An aspartate sets the character of this site: it is an acidic side chain at the end of a stretch of helix that otherwise offers mostly isoleucine, leucine, alanine and glycine. The target is the helicase ATP-binding domain of the hepatitis C virus genotype 1a genome polyprotein, part of the enzyme that unwinds the viral RNA. Everything reported here about structure or binding was computed, and nothing was measured.

Target sequence: PVVPQSFQVAHLHAPTGSGKSTKVPAAYAAQGYKVLVLNPSVAATLGFGAYMSKAHGIDPNIRTGVRTITTGSPITYSTYGKFLADGGCSGGAYDIIICDECHSTDATSILGIGTVLDQAETAGARLVVLATATPPGSVTVPHPNIEEVALST

Starting binder, 67 residues: LKKYILSAKTNDDLYKALKEFLETGDEETFEKNVKKIAEESGWPEHIFNNFKDEAKEYYKELKARNQ

Here is the predicted structure of the unmutated complex.
Amino acid sequence: PVVPQSFQVAHLHAPTGSGKSTKVPAAYAAQGYKVLVLNPSVAATLGFGAYMSKAHGIDPNIRTGVRTITTGSPITYSTYGKFLADGGCSGGAYDIIICDECHSTDATSILGIGTVLDQAETAGARLVVLATATPPGSVTVPHPNIEEVALST
Amino acid sequence: LKKYILSAKTNDDLYKALKEFLETGDEETFEKNVKKIAEESGWPEHIFNNFKDEAKEYYKELKARNQ
Repeated sequence: PVVPQSFQVAHLHAPTGSGKSTKVPAAYAAQGYKVLVLNPSVAATLGFGAYMSKAHGIDPNIRTGVRTITTGSPITYSTYGKFLADGGCSGGAYDIIICDECHSTDATSILGIGTVLDQAETAGARLVVLATATPPGSVTVPHPNIEEVALST
Repeated sequence: LKKYILSAKTNDDLYKALKEFLETGDEETFEKNVKKIAEESGWPEHIFNNFKDEAKEYYKELKARNQ
């Protein structure tokens, strides 16, 4: 995966089980980048953490309303709700922010994604990835200055 | 498929309406804004009901924390 020199927003359309929320963050972390992965579900956030430990030997930071674990990893998994409570992008310095399930219409996901898109560049992020397994042609792109980046493996 | 997938414009409009509502507490304006967004999106108004309910609940939680 390529990290642009200047701030960009990219769409990632990848099926369930493709590694969009695990292998992709791990690949960026291996390149020395700090990665934040946001998801609407507490259960999914905790599950990704457990999977990363088992499959990749990485114990990521975990931030949810019910559990916070700080390991010092370059990878953080957080819910959108906890991200907002933490003060959005001012709550941490990340190079890459992955907004998982970006098709979600619940209020905290919409508020969280909008907050990322408003704040990420000023906070020093280089890339925001809007990720979904939803079929192409309908995935949301909330800002007019977005470039499409194809991520192939 | 029974799932609705909204356009980027619709999601951005919802974000702006929600942000304004959280800043003002003006429920009447929020309802009007979401209704207009639903009409412009071409999706049935009822798919936005959960969004509106969640937004109002979130506002109440924020207000309670400030007391």

That aspartate is the target's Asp118. Nearby on the target lie Ala107, Ile110, Leu111 and Gly114, with a second acid, Asp106, in the loop just before them. In the starting model, the binder's first helix supplied Leu14, Tyr15, Leu18, Lys19 and Leu22. Tyr15 hydrogen-bonded to Asp118, and Lys19 formed a salt bridge with it. The binder's third helix added Phe51, Glu54 and Tyr58, while an N-terminal loop ran along the target's Ser138 to Pro142.

The first step made the change A8P in that loop. Ala8 had rested against the target's Thr140, Val141 and Pro142. Predicted affinity held level, so the starting design remained the running best. Pro8 kept all three neighbors, and the binder's Tyr58 also reached the target's Leu84. Both residues are small and apolar, which probably explains why the swap mattered so little.

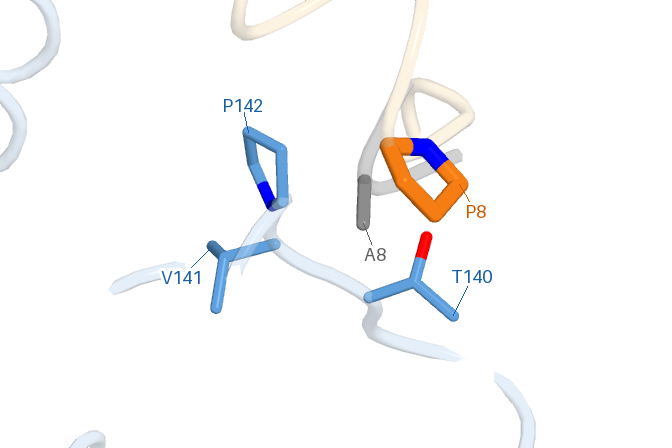
Close-up of A8P, with the old side chain in gray, the new one in orange and the target's Thr140, Val141 and Pro142 in blue. Each close-up shows one of several predicted models, with close polar atoms joined by dashes; the text counts only contacts that most of the models share.

Next came E54M, on the third helix. Glu54 sat close to the target's Asp106, an unfavorable pairing of like charges, yet its side chain also hydrogen-bonded to the backbone of Ala107. With methionine there, predicted affinity fell, and the change was dropped. The model gave no reliable placement for Met54. The likely cost was the hydrogen bond, which a methionine side chain is poorly suited to replace.

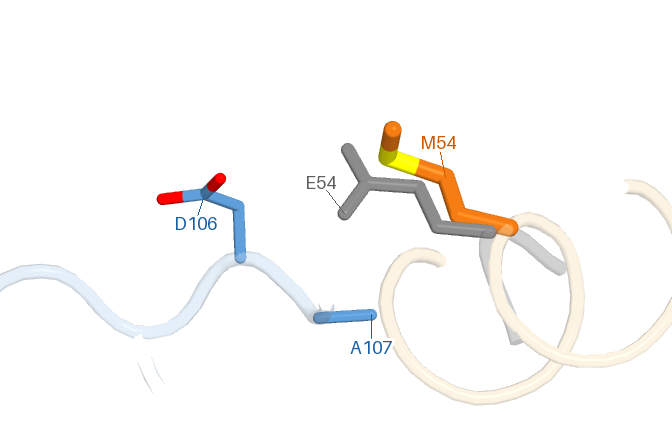
Close-up of E54M, the variant laid onto the earlier design's pose, with the target's Asp106 and Ala107.

The third step returned to the loop with I5V. Ile5 had touched the target's Ser138. Predicted affinity was essentially unchanged, and the running best stayed as it was. Val5 still met Ser138, and Tyr58 again picked up Leu84. Valine is only slightly smaller than isoleucine and just as apolar, so a neutral result is unsurprising.

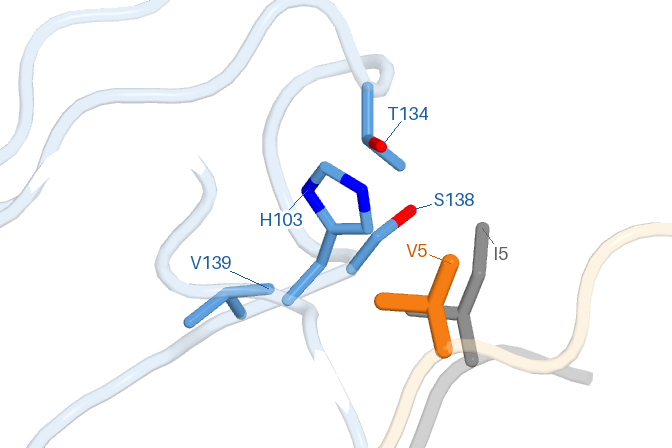
Close-up of I5V, with the target's His103, Thr134, Ser138 and Val139.

A triple change followed, A8N/Y15H/E54L. Ala8 and Glu54 had the contacts already described, and Tyr15 lay against the target's Ile110, Leu111, Gly114 and Asp118 while hydrogen-bonding to Asp118. Predicted affinity was lower, and the trio was set aside. None of the three new residues was placed dependably. Leucine at 54, like methionine, lacks the polar group that glutamate used, but the step cannot show how much each change contributed.

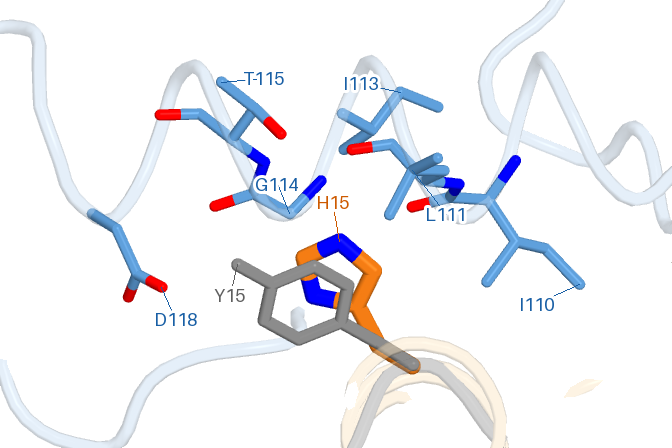
Close-up of Y15H from the triple change, the variant laid onto the earlier design's pose, with the target's Ile110, Leu111, Ile113, Gly114, Thr115 and Asp118.

The fifth step paired K2H with L6P near the N-terminus. Lys2 had no lasting contact with the target, whereas Leu6 had leaned on Thr105. Predicted affinity rose, and K2H/L6P became the running best. Oddly, neither His2 nor Pro6 held a steady contact of its own. The binder shifted, and its Trp43 now covered Thr105. That aromatic contact may have helped, but the contacts do not reveal which change was responsible.

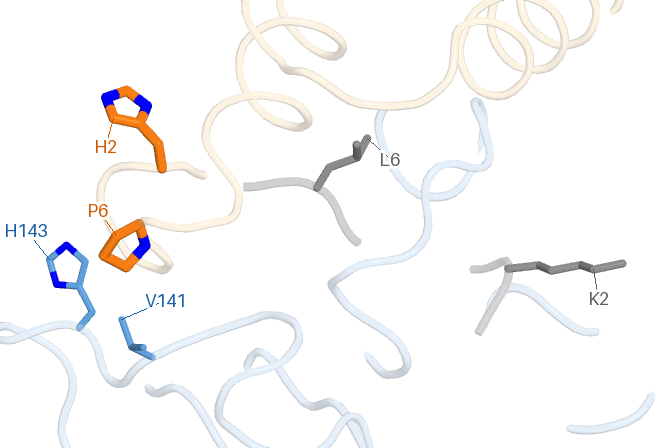
Close-up of L6P and K2H, the old binder laid onto the new pose, with the target's Val141 and His143.

With those two changes in place, K19S tested the salt bridge between the binder's Lys19 and the target's Asp118. Predicted affinity fell sharply, and lysine was retained. Ser19 had no trustworthy position in the model. Serine is short and uncharged, so it could not balance the aspartate as lysine had, which is the probable reason for the loss.

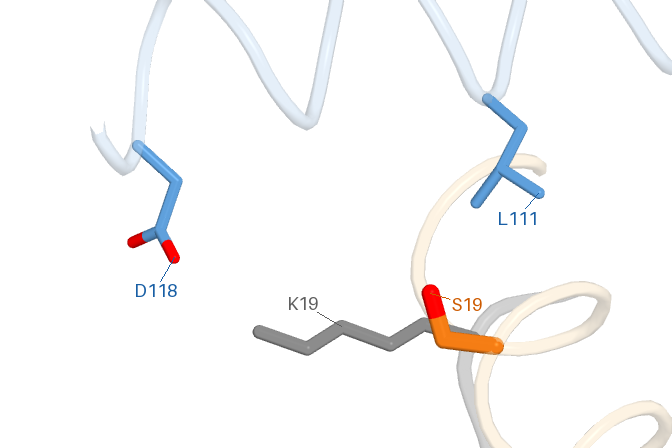
Close-up of K19S, with the target's Leu111 and Asp118.

K3F then put a large aromatic residue into the N-terminal loop, where Lys3 had made no steady contact with the target. Predicted affinity was much lower, and the change was not kept. Phe3 could not be placed with any assurance. Because the old lysine had no target partner to lose, the contacts leave this large drop unexplained.

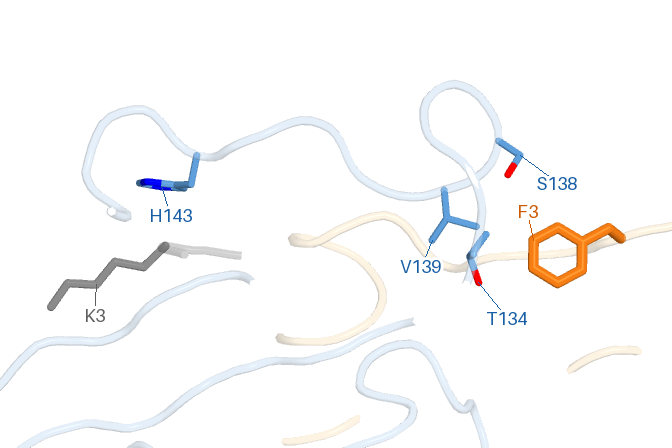
Close-up of K3F, the variant laid onto the earlier design's pose, with the target's Thr134, Ser138, Val139 and His143.

Position 19 came up again with K19Y, which exchanged the salt-bridging lysine for a bulky aromatic side chain. Here too the predicted affinity dropped a long way, and the running best was untouched. The model offered no dependable pose for Tyr19. Tyrosine has size and a hydroxyl but no positive charge, so the missing partner for Asp118 is again the likeliest explanation.

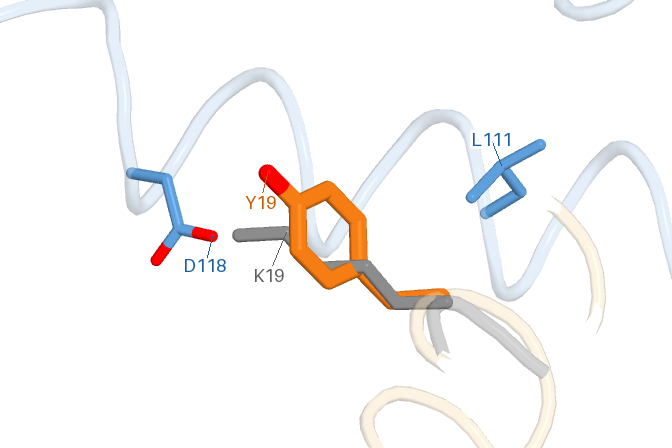
Close-up of K19Y, the variant laid onto the earlier design's pose, with the target's Leu111 and Asp118.

The ninth step joined two changes, L18K/E54Y. Leu18 had been pressed against the target's Ala107 and Leu111, and Glu54 still hydrogen-bonded to the backbone of Ala107 beside Asp106. Together they brought a steep fall in predicted affinity, and neither went forward. Both new side chains lacked a credible placement. A charged lysine is a poor match for an alanine and a leucine, which may account for part of the damage, though the pair was never separated at this step.

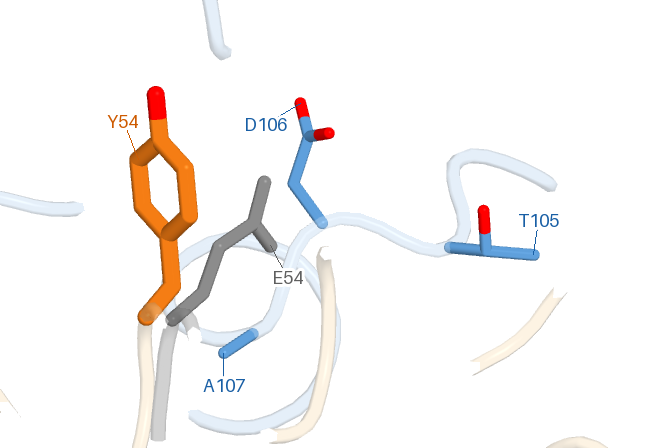
Close-up of E54Y from the double change, the variant laid onto the earlier design's pose, with the target's Thr105, Asp106 and Ala107.

K19L offered the same position an apolar side chain in place of the lysine that paired with Asp118. Predicted affinity fell, though less steeply than with serine or tyrosine, and Lys19 stayed. Leu19 only grazed the target's Leu111. Elsewhere, Trp43 lost Thr105 and Tyr58 lost Thr108. A little apolar contact apparently did not make up for the missing charge.

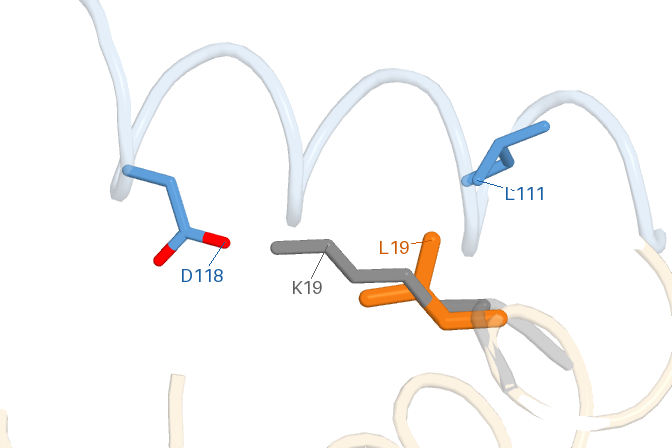
Close-up of K19L, with the target's Leu111 and Asp118.

Another triple, L14Y/L22I/R65K, touched both the first and third helices. Leu14 had packed against the target's Ile110 and Leu22 against Leu111, while Arg65 made slight contact with Ala85. Predicted affinity came out about even, so the changes were not adopted. Tyr14, Ile22 and Lys65 each kept a light touch on the same partner. As the binder shifted, Tyr15 traded Ile110 for Thr115, and Trp43 gained Ile110. The new residues broadly preserved the old chemistry, which may be why the balance held.

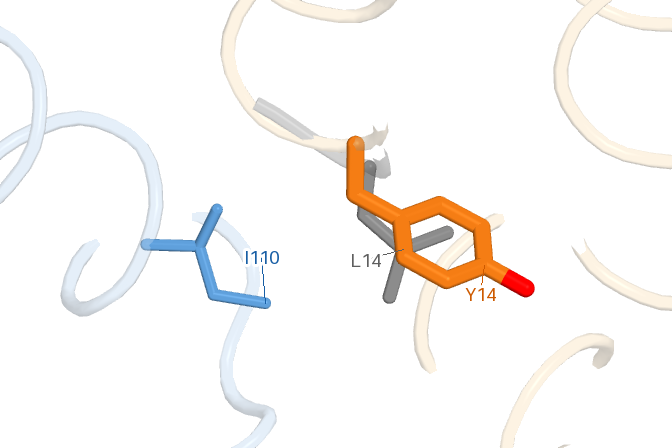
Close-up of L14Y from the triple change, with the target's Ile110.

Next, S7A/Y15N/E54D combined a loop change with two in the helices. Ser7 had no steady target contact. Tyr15 touched Ile110, Leu111, Gly114 and Asp118, with hydrogen bonds to Asp118 and the backbone of Gly114, and Glu54 held the backbone of Ala107. Predicted affinity was far lower, and all three were rejected. None of the replacements settled convincingly. Asparagine lacks tyrosine's aromatic ring, and aspartate is shorter than glutamate, so either could have cost contact; the step does not say which did.

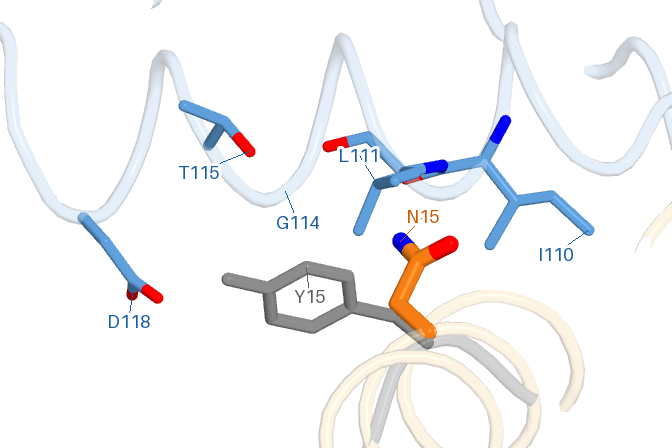
Close-up of Y15N from the triple change, the variant laid onto the earlier design's pose, with the target's Ile110, Leu111, Gly114, Thr115 and Asp118.

L18F was made alone, at the position where leucine covered the target's Ala107 and Leu111. Predicted affinity rose, and Phe18 joined the running best. It met the same two residues. The binder also moved, so that Ala8 reached Val139 and Asn11 reached Ile110, while Trp43 let go of Thr105 and Tyr58 of Thr108. Phenylalanine is larger than leucine and still apolar, so it probably covered this patch more fully.

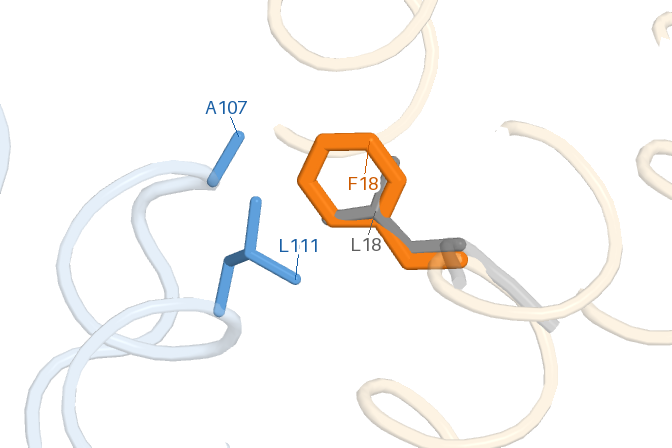
Close-up of L18F, with the target's Ala107 and Leu111.

V34A lay on the second helix, where Val34 had no steady contact with the target. Even so, predicted affinity was higher, and the change was carried forward. Ala34 did not touch the target either, so any benefit had to be indirect. After a shift in pose, Trp43 and Ile47 rested on Thr105 and Tyr58 regained Thr108, while Pro6 left Thr105, Ala8 left Val139 and Tyr15 left Ile110. The contacts do not show why the smaller residue brought this about.

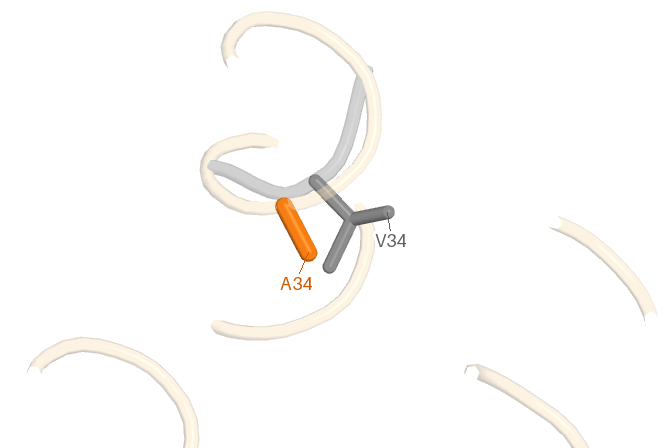
Close-up of V34A, where no target residue is close enough to be drawn.

The following step made three changes, L1N/S7D/Y58K. Leu1 had touched the target's Leu151, Ser7 had no lasting partner, and Tyr58 packed against Leu84, Thr108 and Leu111. Predicted affinity fell, and the running best was kept. Asn1 lost its contact, Asp7 merely brushed Ser138, and Lys58 had only light contact with Thr108 and Leu111. New hydrogen bonds from Asn11 to the backbone of Ser104 and from Glu54 to the backbone of Thr108 did not compensate. Losing the aromatic ring at 58 may have hurt, but the three changes were not tested apart.

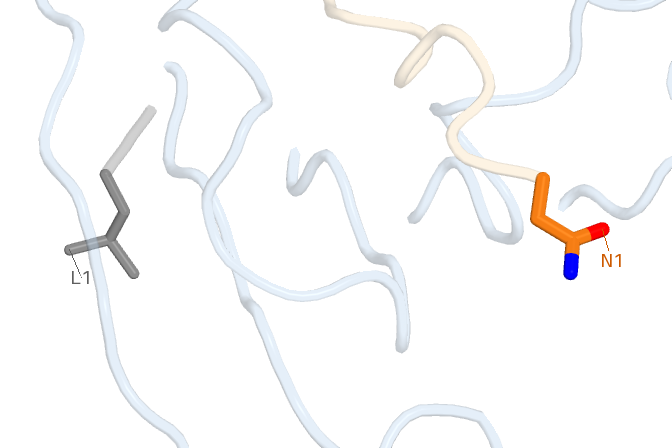
Close-up of L1N from the triple change, the old binder laid onto the new pose, where no target residue is close enough to be drawn.

The sixteenth step, I5M/A8S/K16R, began from a design in which Ile5 touched Thr140 while Ala8 and Lys16 had no steady contact with the target. Predicted affinity rose, and all three changes were accepted. Met5 made faint contact with Val9 and His11, and Ser8 made none that lasted. Arg16 formed a salt bridge with Asp118. That opposite-charge pairing is the most plausible source of the gain, although the other two changes cannot be ruled out.

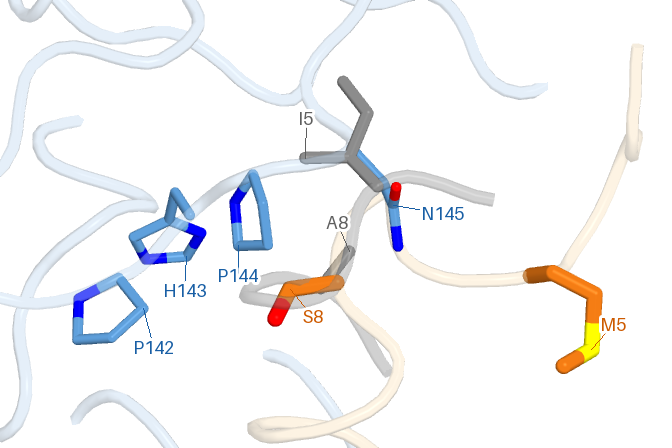
Close-up of I5M and A8S from the triple change, the old binder laid onto the new pose, with the target's Pro142, His143, Pro144 and Asn145.

That design was the overall best, with a predicted affinity far above the starting binder's. It carries K2H, I5M, L6P, A8S, K16R, L18F and V34A.

Final binder: LHKYMPSSKTNDDLYRAFKEFLETGDEETFEKNAKKIAEESGWPEHIFNNFKDEAKEYYKELKARNQ

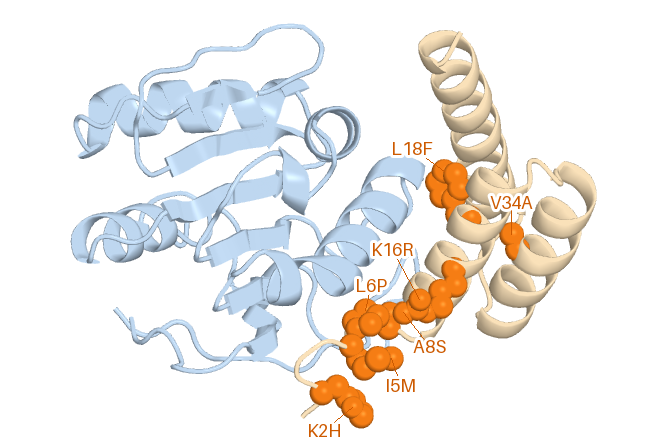
The whole final complex, with the target in pale blue, the binder in pale orange and the side chains that differ from the start shown as orange spheres.

Taken together, the predictions favor a binder that answers two demands at once: positive charge for the target's Asp118, and apolar or aromatic cover for the helix beside it. Lysine at 19 has the firmest support, since serine, tyrosine and leucine each lowered predicted affinity when tried alone. Arginine at 16 appears to add a second salt bridge to Asp118, though it arrived with two other changes. Tyr15 reaches the same aspartate through a hydrogen bond and also packs nearby; histidine and asparagine did worse there, but only in combinations that also altered Glu54.

Position 18 favors a large apolar side chain over Ala107 and Leu111, with phenylalanine better than leucine. Lysine there came with a steep loss, in company with a change at 54. Positions 14 and 22 want mainly apolar contact with Ile110 and Leu111, and seem to tolerate modest swaps. Phe51 covers Ala107 and Ile110, and Trp43 and Ile47 cover Thr105, but none of these three was varied. An aromatic residue at 58 suits Leu84, Thr108 and Leu111, with lysine a doubtful substitute.

Glutamate at 54 is worth keeping despite its closeness to Asp106. Methionine alone was worse, and leucine, tyrosine and aspartate all appeared in losing combinations. The N-terminal loop was more forgiving at 5 and 8, yet phenylalanine at 3 was strongly disfavored. Finally, the gain from alanine at 34 is a reminder that a residue away from the target can still matter, even when the contacts do not explain how.